Client: The target is a RelE/ParE family toxin from a type II toxin-antitoxin system in Synechococcales, and the binder is a nanobody of 120 residues. Both chains are numbered sequentially as shown.
Target sequence: MTLPEVRFLPEALEELLETQRWYGMCEPALANDFAQTVASAVERIRHSPQSFPLIHGRIRRLVLSRFPYAIYFREQGAEILVIALHGRQDPRRWQRRS
Starting nanobody: QVQLQESGGGLVQPGGSLRLSCAASGLILFDNTMSWYRQAPGKERELVATTKWGDGSTQYADSVKGRFTISRDNAKNTVSLQMNSLKPEDTAVYYCNLRFSVVDGSRDYWGQGTQVTVSS

The two are predicted to dock like this:
Amino acid sequence: MTLPEVRFLPEALEELLETQRWYGMCEPALANDFAQTVASAVERIRHSPQSFPLIHGRIRRLVLSRFPYAIYFREQGAEILVIALHGRQDPRRWQRRS
Amino acid sequence: QVQLQESGGGLVQPGGSLRLSCAASGLILFDNTMSWYRQAPGKERELVATTKWGDGSTQYADSVKGRFTISRDNAKNTVSLQMNSLKPEDTAVYYCNLRFSVVDGSRDYWGQGTQVTVSS
């Protein structure tokens, strides 16, 4: 069984990198914790994408542990497409990007 | 904004060893690939060694198998290349690369390179 390849929308990658950098400006260990949390989340998505709830159309959502963000993704053929990383605490920020 | 800085290059006699290091600017992300490339004068840049985040799988160019070892230290946000049994053919500028898969290909980040010279 071949696990799906994960790809990012350019905007999603930028959101991840910006968020990690912001935590690193606070404390380097937080940047590492964030990265590890995201890595674990992506692996969960890769192994069982359909275990996460659909929130709109074909888009599913994973809420991160320990951080106030969620990962938005969809299946596309033999791959997983990560669409966004959005904060859970300010829906105006999330909505302005949609 | 992602920045990579190589270090550890220098002049070494044939048969000697060097350890290259690449520091990311506080960034190591899941599901990325970090690699070492090298470029000798007048030649195209070639892949030397690669390692993936997560499963830690590695891949090496045939010309360096058994002599070079890539390793990754997530706590220090670094990747290293241990180069043993160096030959004059290994003389090149060595570059660190960080790659993410994006929908339209990849997003690559490069360091400025470190010179390795193997001569008597």
How does the starting design sit on the toxin?

Consultant: Mostly through CDR3 and CDR1. In CDR3, backbone hydrogen bonds link binder S101 and V103 to target F8, and binder V102 and G105 to target R7. Binder F100 and R107 lie against target L13, and V103 touches target L9 and L81. In CDR1, binder F30 rests among target F8, L16, V38 and A39, while D31 forms a salt bridge with target R46 but also sits near the like-charged E43. Binder V2 and L27 cover target L17. All of this, structures and outcomes alike, is computed by a prediction model and has not been tested in the laboratory.

Client: Start with F100 in CDR3. Does F100Y impair binding of this binder to the target?

Consultant: No; predicted binding is left about the same, so F100 stays in the working design. Y100 keeps the contact with target L13. The likely reason is that tyrosine is still a large aromatic, and its added hydroxyl makes no listed contact of its own.

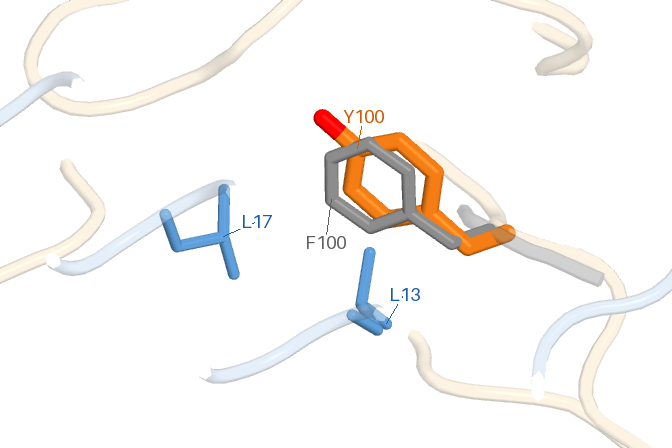
Close-up of F100Y, with the old side chain gray, the new one orange and target residues L13 and L17 blue. Dashes in these pictures mark polar contacts in a single prediction; a bond that most other predictions lack is treated as absent in the text.

Client: Next, three changes together: F30V in CDR1, with F100G and V102R in CDR3. Is predicted binding lower or higher after them?

Consultant: Much lower, and none of the three is kept. The model no longer settles on a reliable placement, so there are no new contacts to read. Before the changes, F30 sits against target F8, L16, V38 and A39, F100 against L13, and V102 against F8. Together the changes shrink two hydrophobic side chains and put a charge in place of a third, which plausibly costs much of the greasy contact. Which one matters most can't be told from this design.

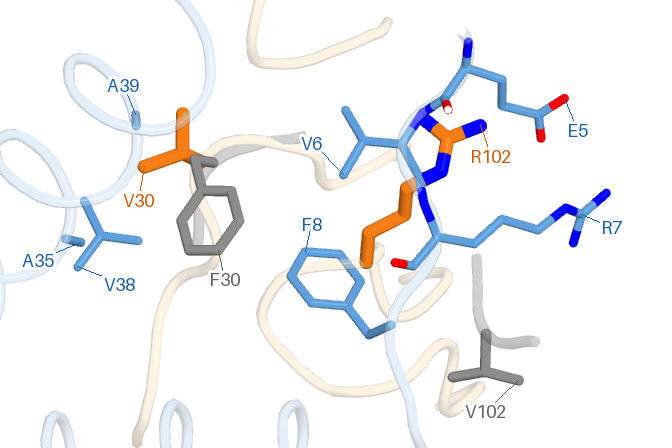
Close-up of F30V and V102R, the variant laid onto the earlier design's pose, with target residues E5, V6, R7, F8, A35, V38 and A39.

Client: Then take position 102 alone. Does V102G weaken or strengthen the predicted grip on the target?

Consultant: It weakens it greatly, and V102 stays. The valine touches target F8 with its side chain, while its backbone hydrogen bonds to target R7. With glycine the model finds no dependable pose. Glycine has no side chain to offer F8, so losing that hydrophobic contact is a reasonable suspect.

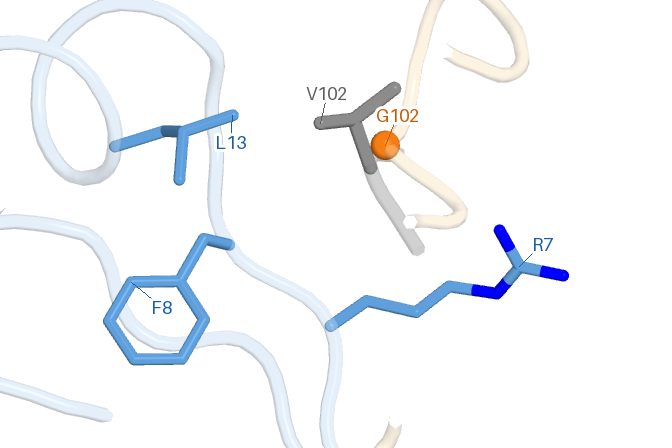
Close-up of V102G, with target residues R7, F8 and L13.

Client: Now L27K and L29I in CDR1, together with F100L in CDR3. Do they impair binding?

Consultant: Yes, binding is predicted to be badly impaired, and the working design stands. Binder L27 lies on target L17, L29 only grazes target A35, and F100 covers target L13. The pose becomes unreliable once all three change. L27K puts a positive charge where a hydrophobic side chain met a leucine, which may hurt, but the three can't be separated here.

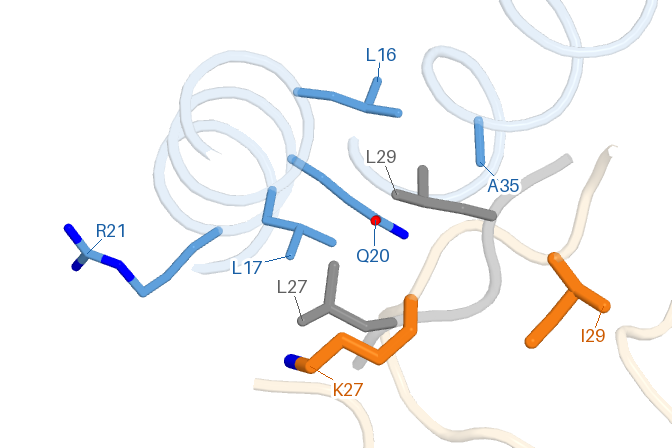
Close-up of L27K and L29I, with target residues L16, L17, Q20, R21 and A35.

Client: Another set of three: F30R in CDR1, with F100P and S101K in CDR3. Is binding lower or higher?

Consultant: Lower by a wide margin, according to the model, so all three are dropped. F30 and F100 provide hydrophobic contact in the working design, and S101 pairs backbone to backbone with target F8. The changed design has no trustworthy pose. One possible factor is that proline lacks the aromatic ring that F100 lays on target L13, but the result belongs to the set, not to any single member.

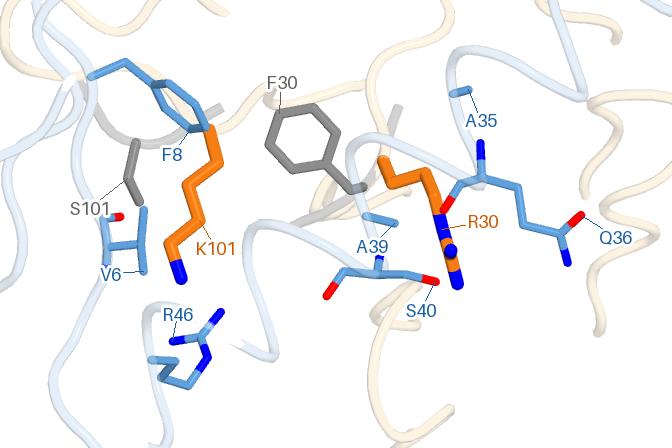
Close-up of F30R and S101K, the variant laid onto the earlier design's pose, with target residues V6, F8, A35, Q36, A39, S40 and R46.

Client: Further along CDR3, what about G105T? Does it weaken or strengthen the grip?

Consultant: It weakens the predicted grip severely, and G105 remains. That glycine's backbone hydrogen bonds to target R7. With threonine, the model can't place the binder with any assurance. Threonine is bulkier than glycine, so there may simply be too little room for a side chain here.

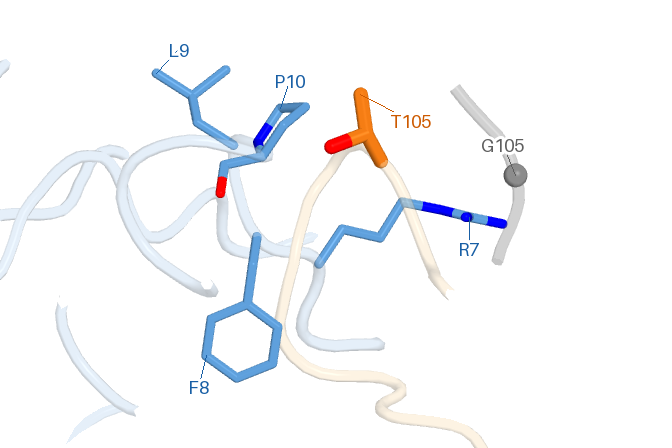
Close-up of G105T, the variant laid onto the earlier design's pose, with target residues R7, F8, L9 and P10.

Client: Two residues earlier is V103. Does V103E impair binding?

Consultant: No, it improves predicted binding, and E103 joins the working design. Yet the listed contacts are the same before and after: the backbone pairing with target F8 stays, and so does the side-chain contact with target L9 and L81. The contacts therefore don't explain the gain.

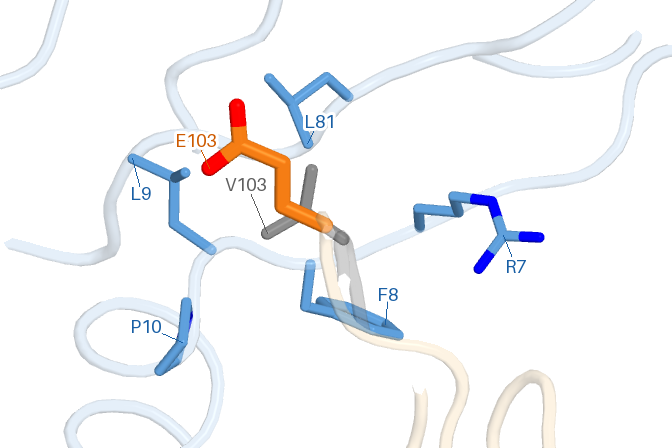
Close-up of V103E, with target residues R7, F8, L9, P10 and L81.

Client: With E103 in place, return to CDR1. Is binding lower or higher after F30M?

Consultant: Lower, in the model's estimate, so F30 stays. In the current pose F30 touches target F8, L13, L16, V38 and A39; M30 keeps all of these except L13. Elsewhere, binder R107 loses its salt bridge with target E14, and D31 loses contact with target F8. Those losses may account for the drop, though they lie partly away from the changed residue.

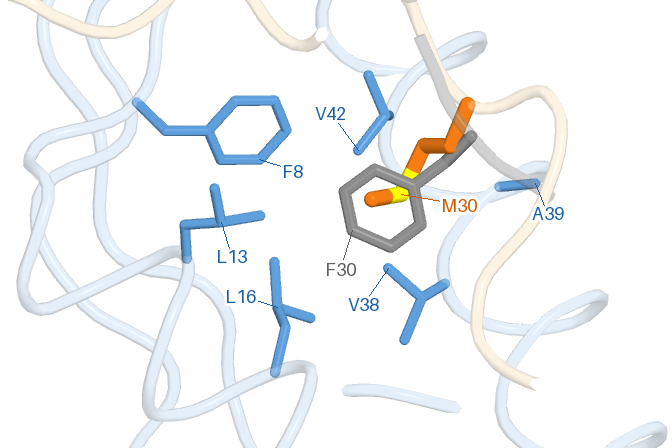
Close-up of F30M, with target residues F8, L13, L16, V38, A39 and V42.

Client: I28 is also in CDR1. Does I28V weaken or strengthen the grip?

Consultant: Neither; the predicted grip is essentially unchanged, and I28 is retained. The backbone hydrogen bond to target Q20 survives, as does contact with Q20 and A35, while contact with target L16 and L17 goes. Valine is a slightly smaller hydrophobic side chain, which fits both the shorter reach and the small effect.

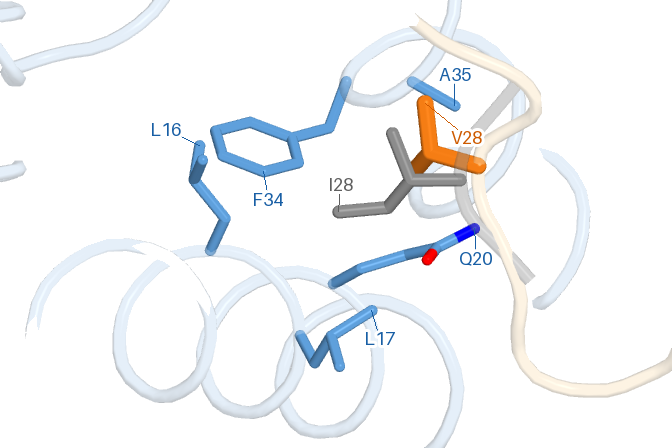
Close-up of I28V, with target residues L16, L17, Q20, F34 and A35.

Client: Three more together: G26S in CDR1, with S101K and V102I in CDR3. Do they impair binding?

Consultant: No, predicted binding improves, and S26, K101 and I102 all enter the working design beside E103. The clearest new contact is K101's salt bridge with target E5, made although target R7, also positive, is close by. The backbone links from 101 to target F8 and from 102 to target R7 are kept. Residue 26 lies at the edge, near target Q20, before and after. The new salt bridge is a plausible contributor, but the credit belongs to the three jointly.

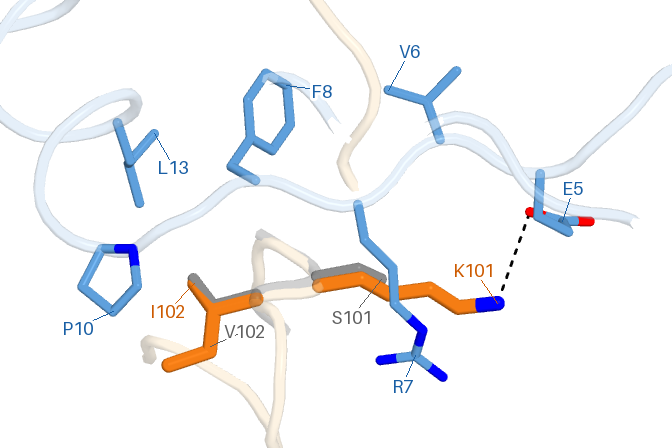
Close-up of S101K and V102I, with target residues E5, V6, R7, F8, P10 and L13.

Client: On this new background, is binding lower or higher after F30L?

Consultant: Neither; the model rates it about the same, so F30 is kept. L30 holds on to target F8 and gains V42, but gives up L16, L17 and V38. Leucine is still hydrophobic, which may be why the smaller contact area costs so little. The contacts don't clearly show why leucine holds level when methionine, tried on the previous background, does not.

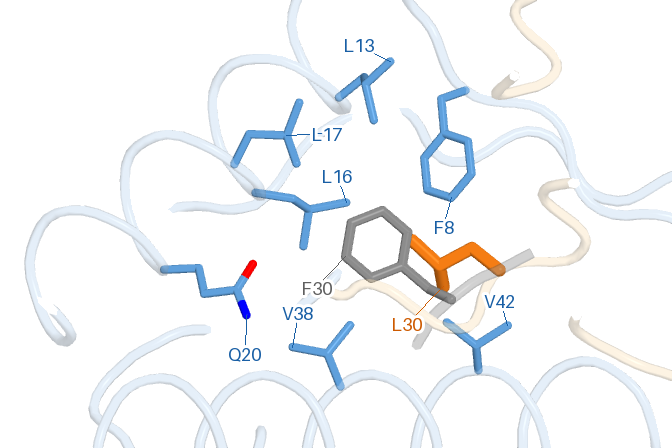
Close-up of F30L, with target residues F8, L13, L16, L17, Q20, V38 and V42.

Client: Try a larger aromatic, F30W, along with K52H in CDR2 and R107Y in CDR3. Do they weaken or strengthen the grip?

Consultant: They weaken it greatly, by prediction, and none is adopted. W30 keeps every contact F30 has and adds target Q20 and A35. The losses are electrostatic: K52 gives up a salt bridge with target E5, and R107 one with target E14, although Y107 still touches target L13. Losing two charge pairs is a plausible cause, but the trio can't be untangled.

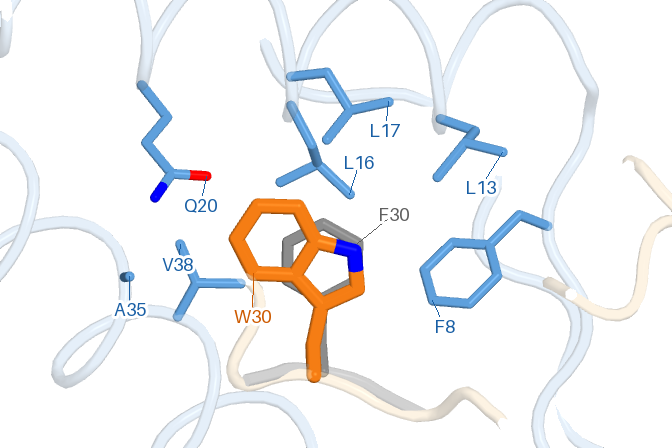
Close-up of F30W, with target residues F8, L13, L16, L17, Q20, A35 and V38.

Client: Next to it is D31. Does D31G impair binding?

Consultant: No; binding is predicted to stay about the same, and D31 remains. The aspartate has a salt bridge with target R46 and touches target V6, but it also sits near target E5 and E43, both negative. Glycine has none of these contacts. Perhaps the favorable and unfavorable charges nearly cancel, so removing them all changes little.

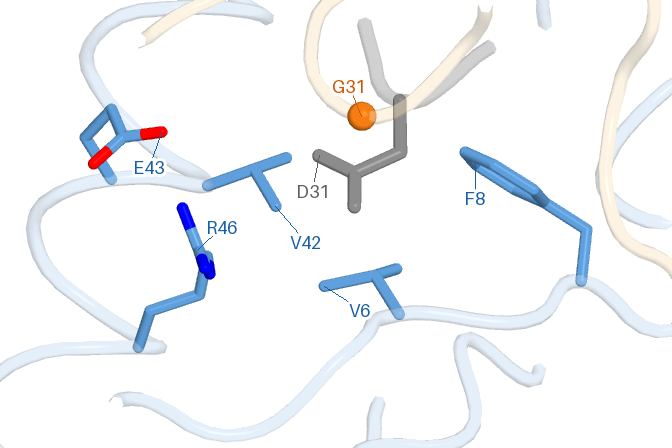
Close-up of D31G, with target residues V6, F8, V42, E43 and R46.

Client: Is binding lower or higher after L27T, also in CDR1?

Consultant: Essentially the same, as modelled, so L27 stays. The backbone hydrogen bond to target Q20 is unaffected. L27's side chain touches target N32 and A35; T27 gives up A35 and hydrogen bonds to N32 instead. A polar contact in place of a hydrophobic one may leave the balance even.

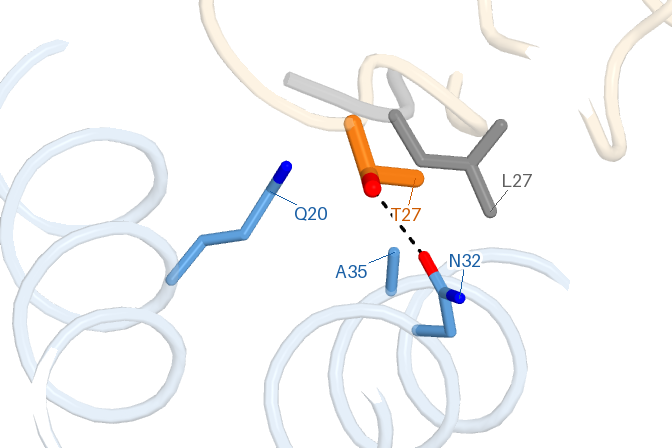
Close-up of L27T, with target residues Q20, N32 and A35.

Client: Now L27I in CDR1, with F100S and Y109P in CDR3. Do they weaken or strengthen the grip?

Consultant: They weaken the predicted grip greatly, and the working design is unchanged. The binder takes up a different pose, with I27 against target Q20, R21, G24, P28 and A31. S100 no longer reaches target L13, and P109 makes no lasting contact, where Y109 grazed target L17. Serine is small and polar, so it can't replace the phenylalanine's hydrophobic contact, though the shared blame can't be divided.

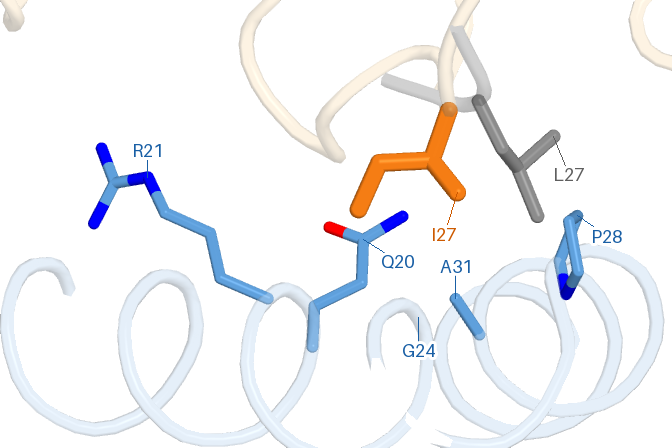
Close-up of L27I, the old binder laid onto the new pose, with target residues Q20, R21, G24, P28 and A31.

Client: What of R107 by itself? Does R107D impair binding?

Consultant: Yes, predicted binding is impaired, and R107 is kept. D107 still touches target L13, but the salt bridge with target E14 is gone. The simplest reading is charge: an acid facing an acid can't make that pair. Binder K52 also loses its salt bridge with target E5.

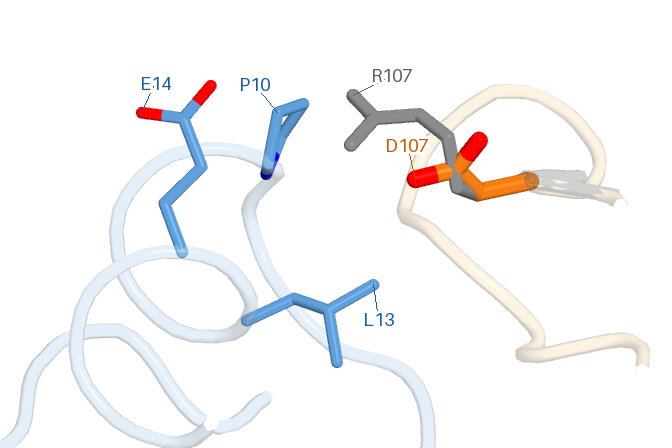
Close-up of R107D, with target residues P10, L13 and E14.

Client: And position 102 again, where isoleucine now sits. Is binding lower or higher after I102H?

Consultant: Far lower, on the model's reckoning, so I102 stays. Its backbone hydrogen bond to target R7 can't be traced in the variant, because no reliable pose emerges. Histidine is more polar than isoleucine, which may suit this hydrophobic position poorly.

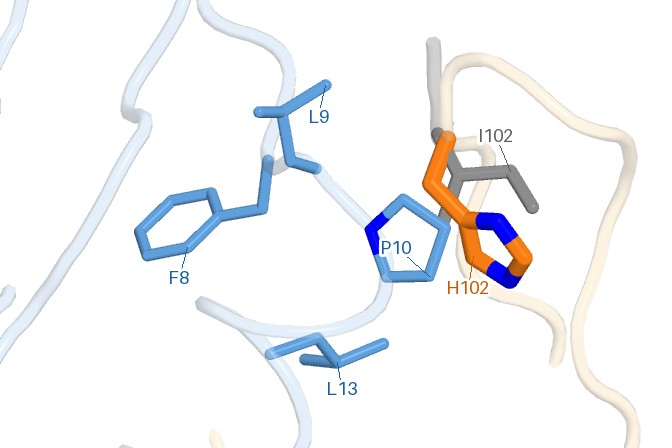
Close-up of I102H, with target residues F8, L9, P10 and L13.

Client: One more at position 30, this time F30R alone on the working design. Does it weaken or strengthen the grip?

Consultant: It strengthens the predicted grip greatly, and R30 is carried forward. F30's contacts with target F8, L16, L17 and V38 are exchanged for a salt bridge with target E43, despite target R46, a like charge, nearby. The pose shifts, and binder L27 and L29 now reach target L16 and F8. The new charge pair probably helps, with those leucines taking over some hydrophobic contact.

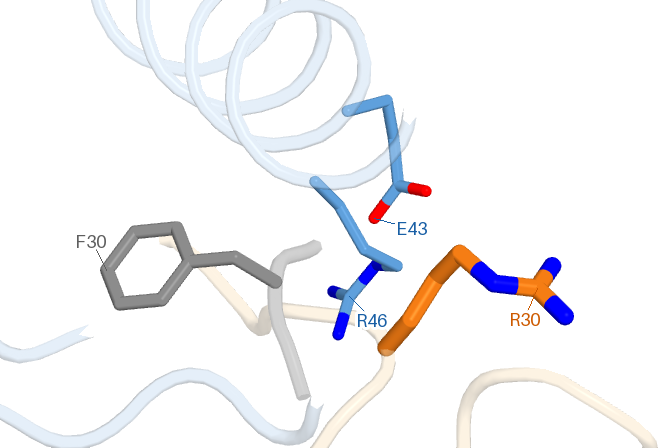
Close-up of F30R, the old binder laid onto the new pose, with target residues E43 and R46.

Client: Where does that leave the working design?

Consultant: It is the best of the series, predicted to bind far better than the start, with a confident modelled interface. It carries G26S, F30R, S101K, V102I and V103E.
Final nanobody: QVQLQESGGGLVQPGGSLRLSCAASSLILRDNTMSWYRQAPGKERELVATTKWGDGSTQYADSVKGRFTISRDNAKNTVSLQMNSLKPEDTAVYYCNLRFKIEDGSRDYWGQGTQVTVSS

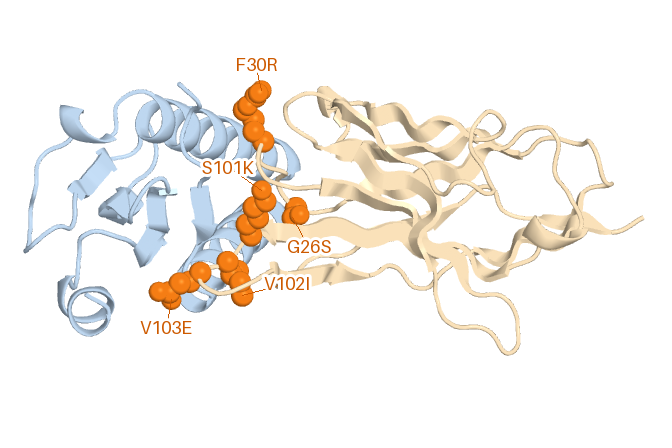
The whole final complex, with the target pale blue, the binder pale orange and the side chains that differ from the start shown as orange spheres.

Client: So what does this target want from a binder?

Consultant: The predictions favor a CDR3 that pairs its backbone with target R7 and F8. At 102 they favor an aliphatic side chain: valine and isoleucine hold, while glycine and histidine each fail alone. Keep glycine at 105, where threonine, the only alternative tried, fails. At 100, keep a large aromatic over target L13; phenylalanine and tyrosine do equally well, and the smaller or non-aromatic replacements fail, though always alongside other changes.

Charge should match the toxin's acidic spots. Arginine at 107 suits target E14, and aspartate there does worse. Arginine at 30 suits target E43 and does far better than phenylalanine on the later background, although it was also part of a failed set earlier. Lysine at 101 can pair with target E5, but its own share of the gain is unproven. Glutamate at 103 helps for reasons the contacts don't show.

Positions 27, 28 and 31 tolerate the single changes tried, so they look like less urgent places to spend effort. What to avoid is a polar residue or glycine at 102, a side chain at 105, an acid at 107, and loss of the aromatic at 100.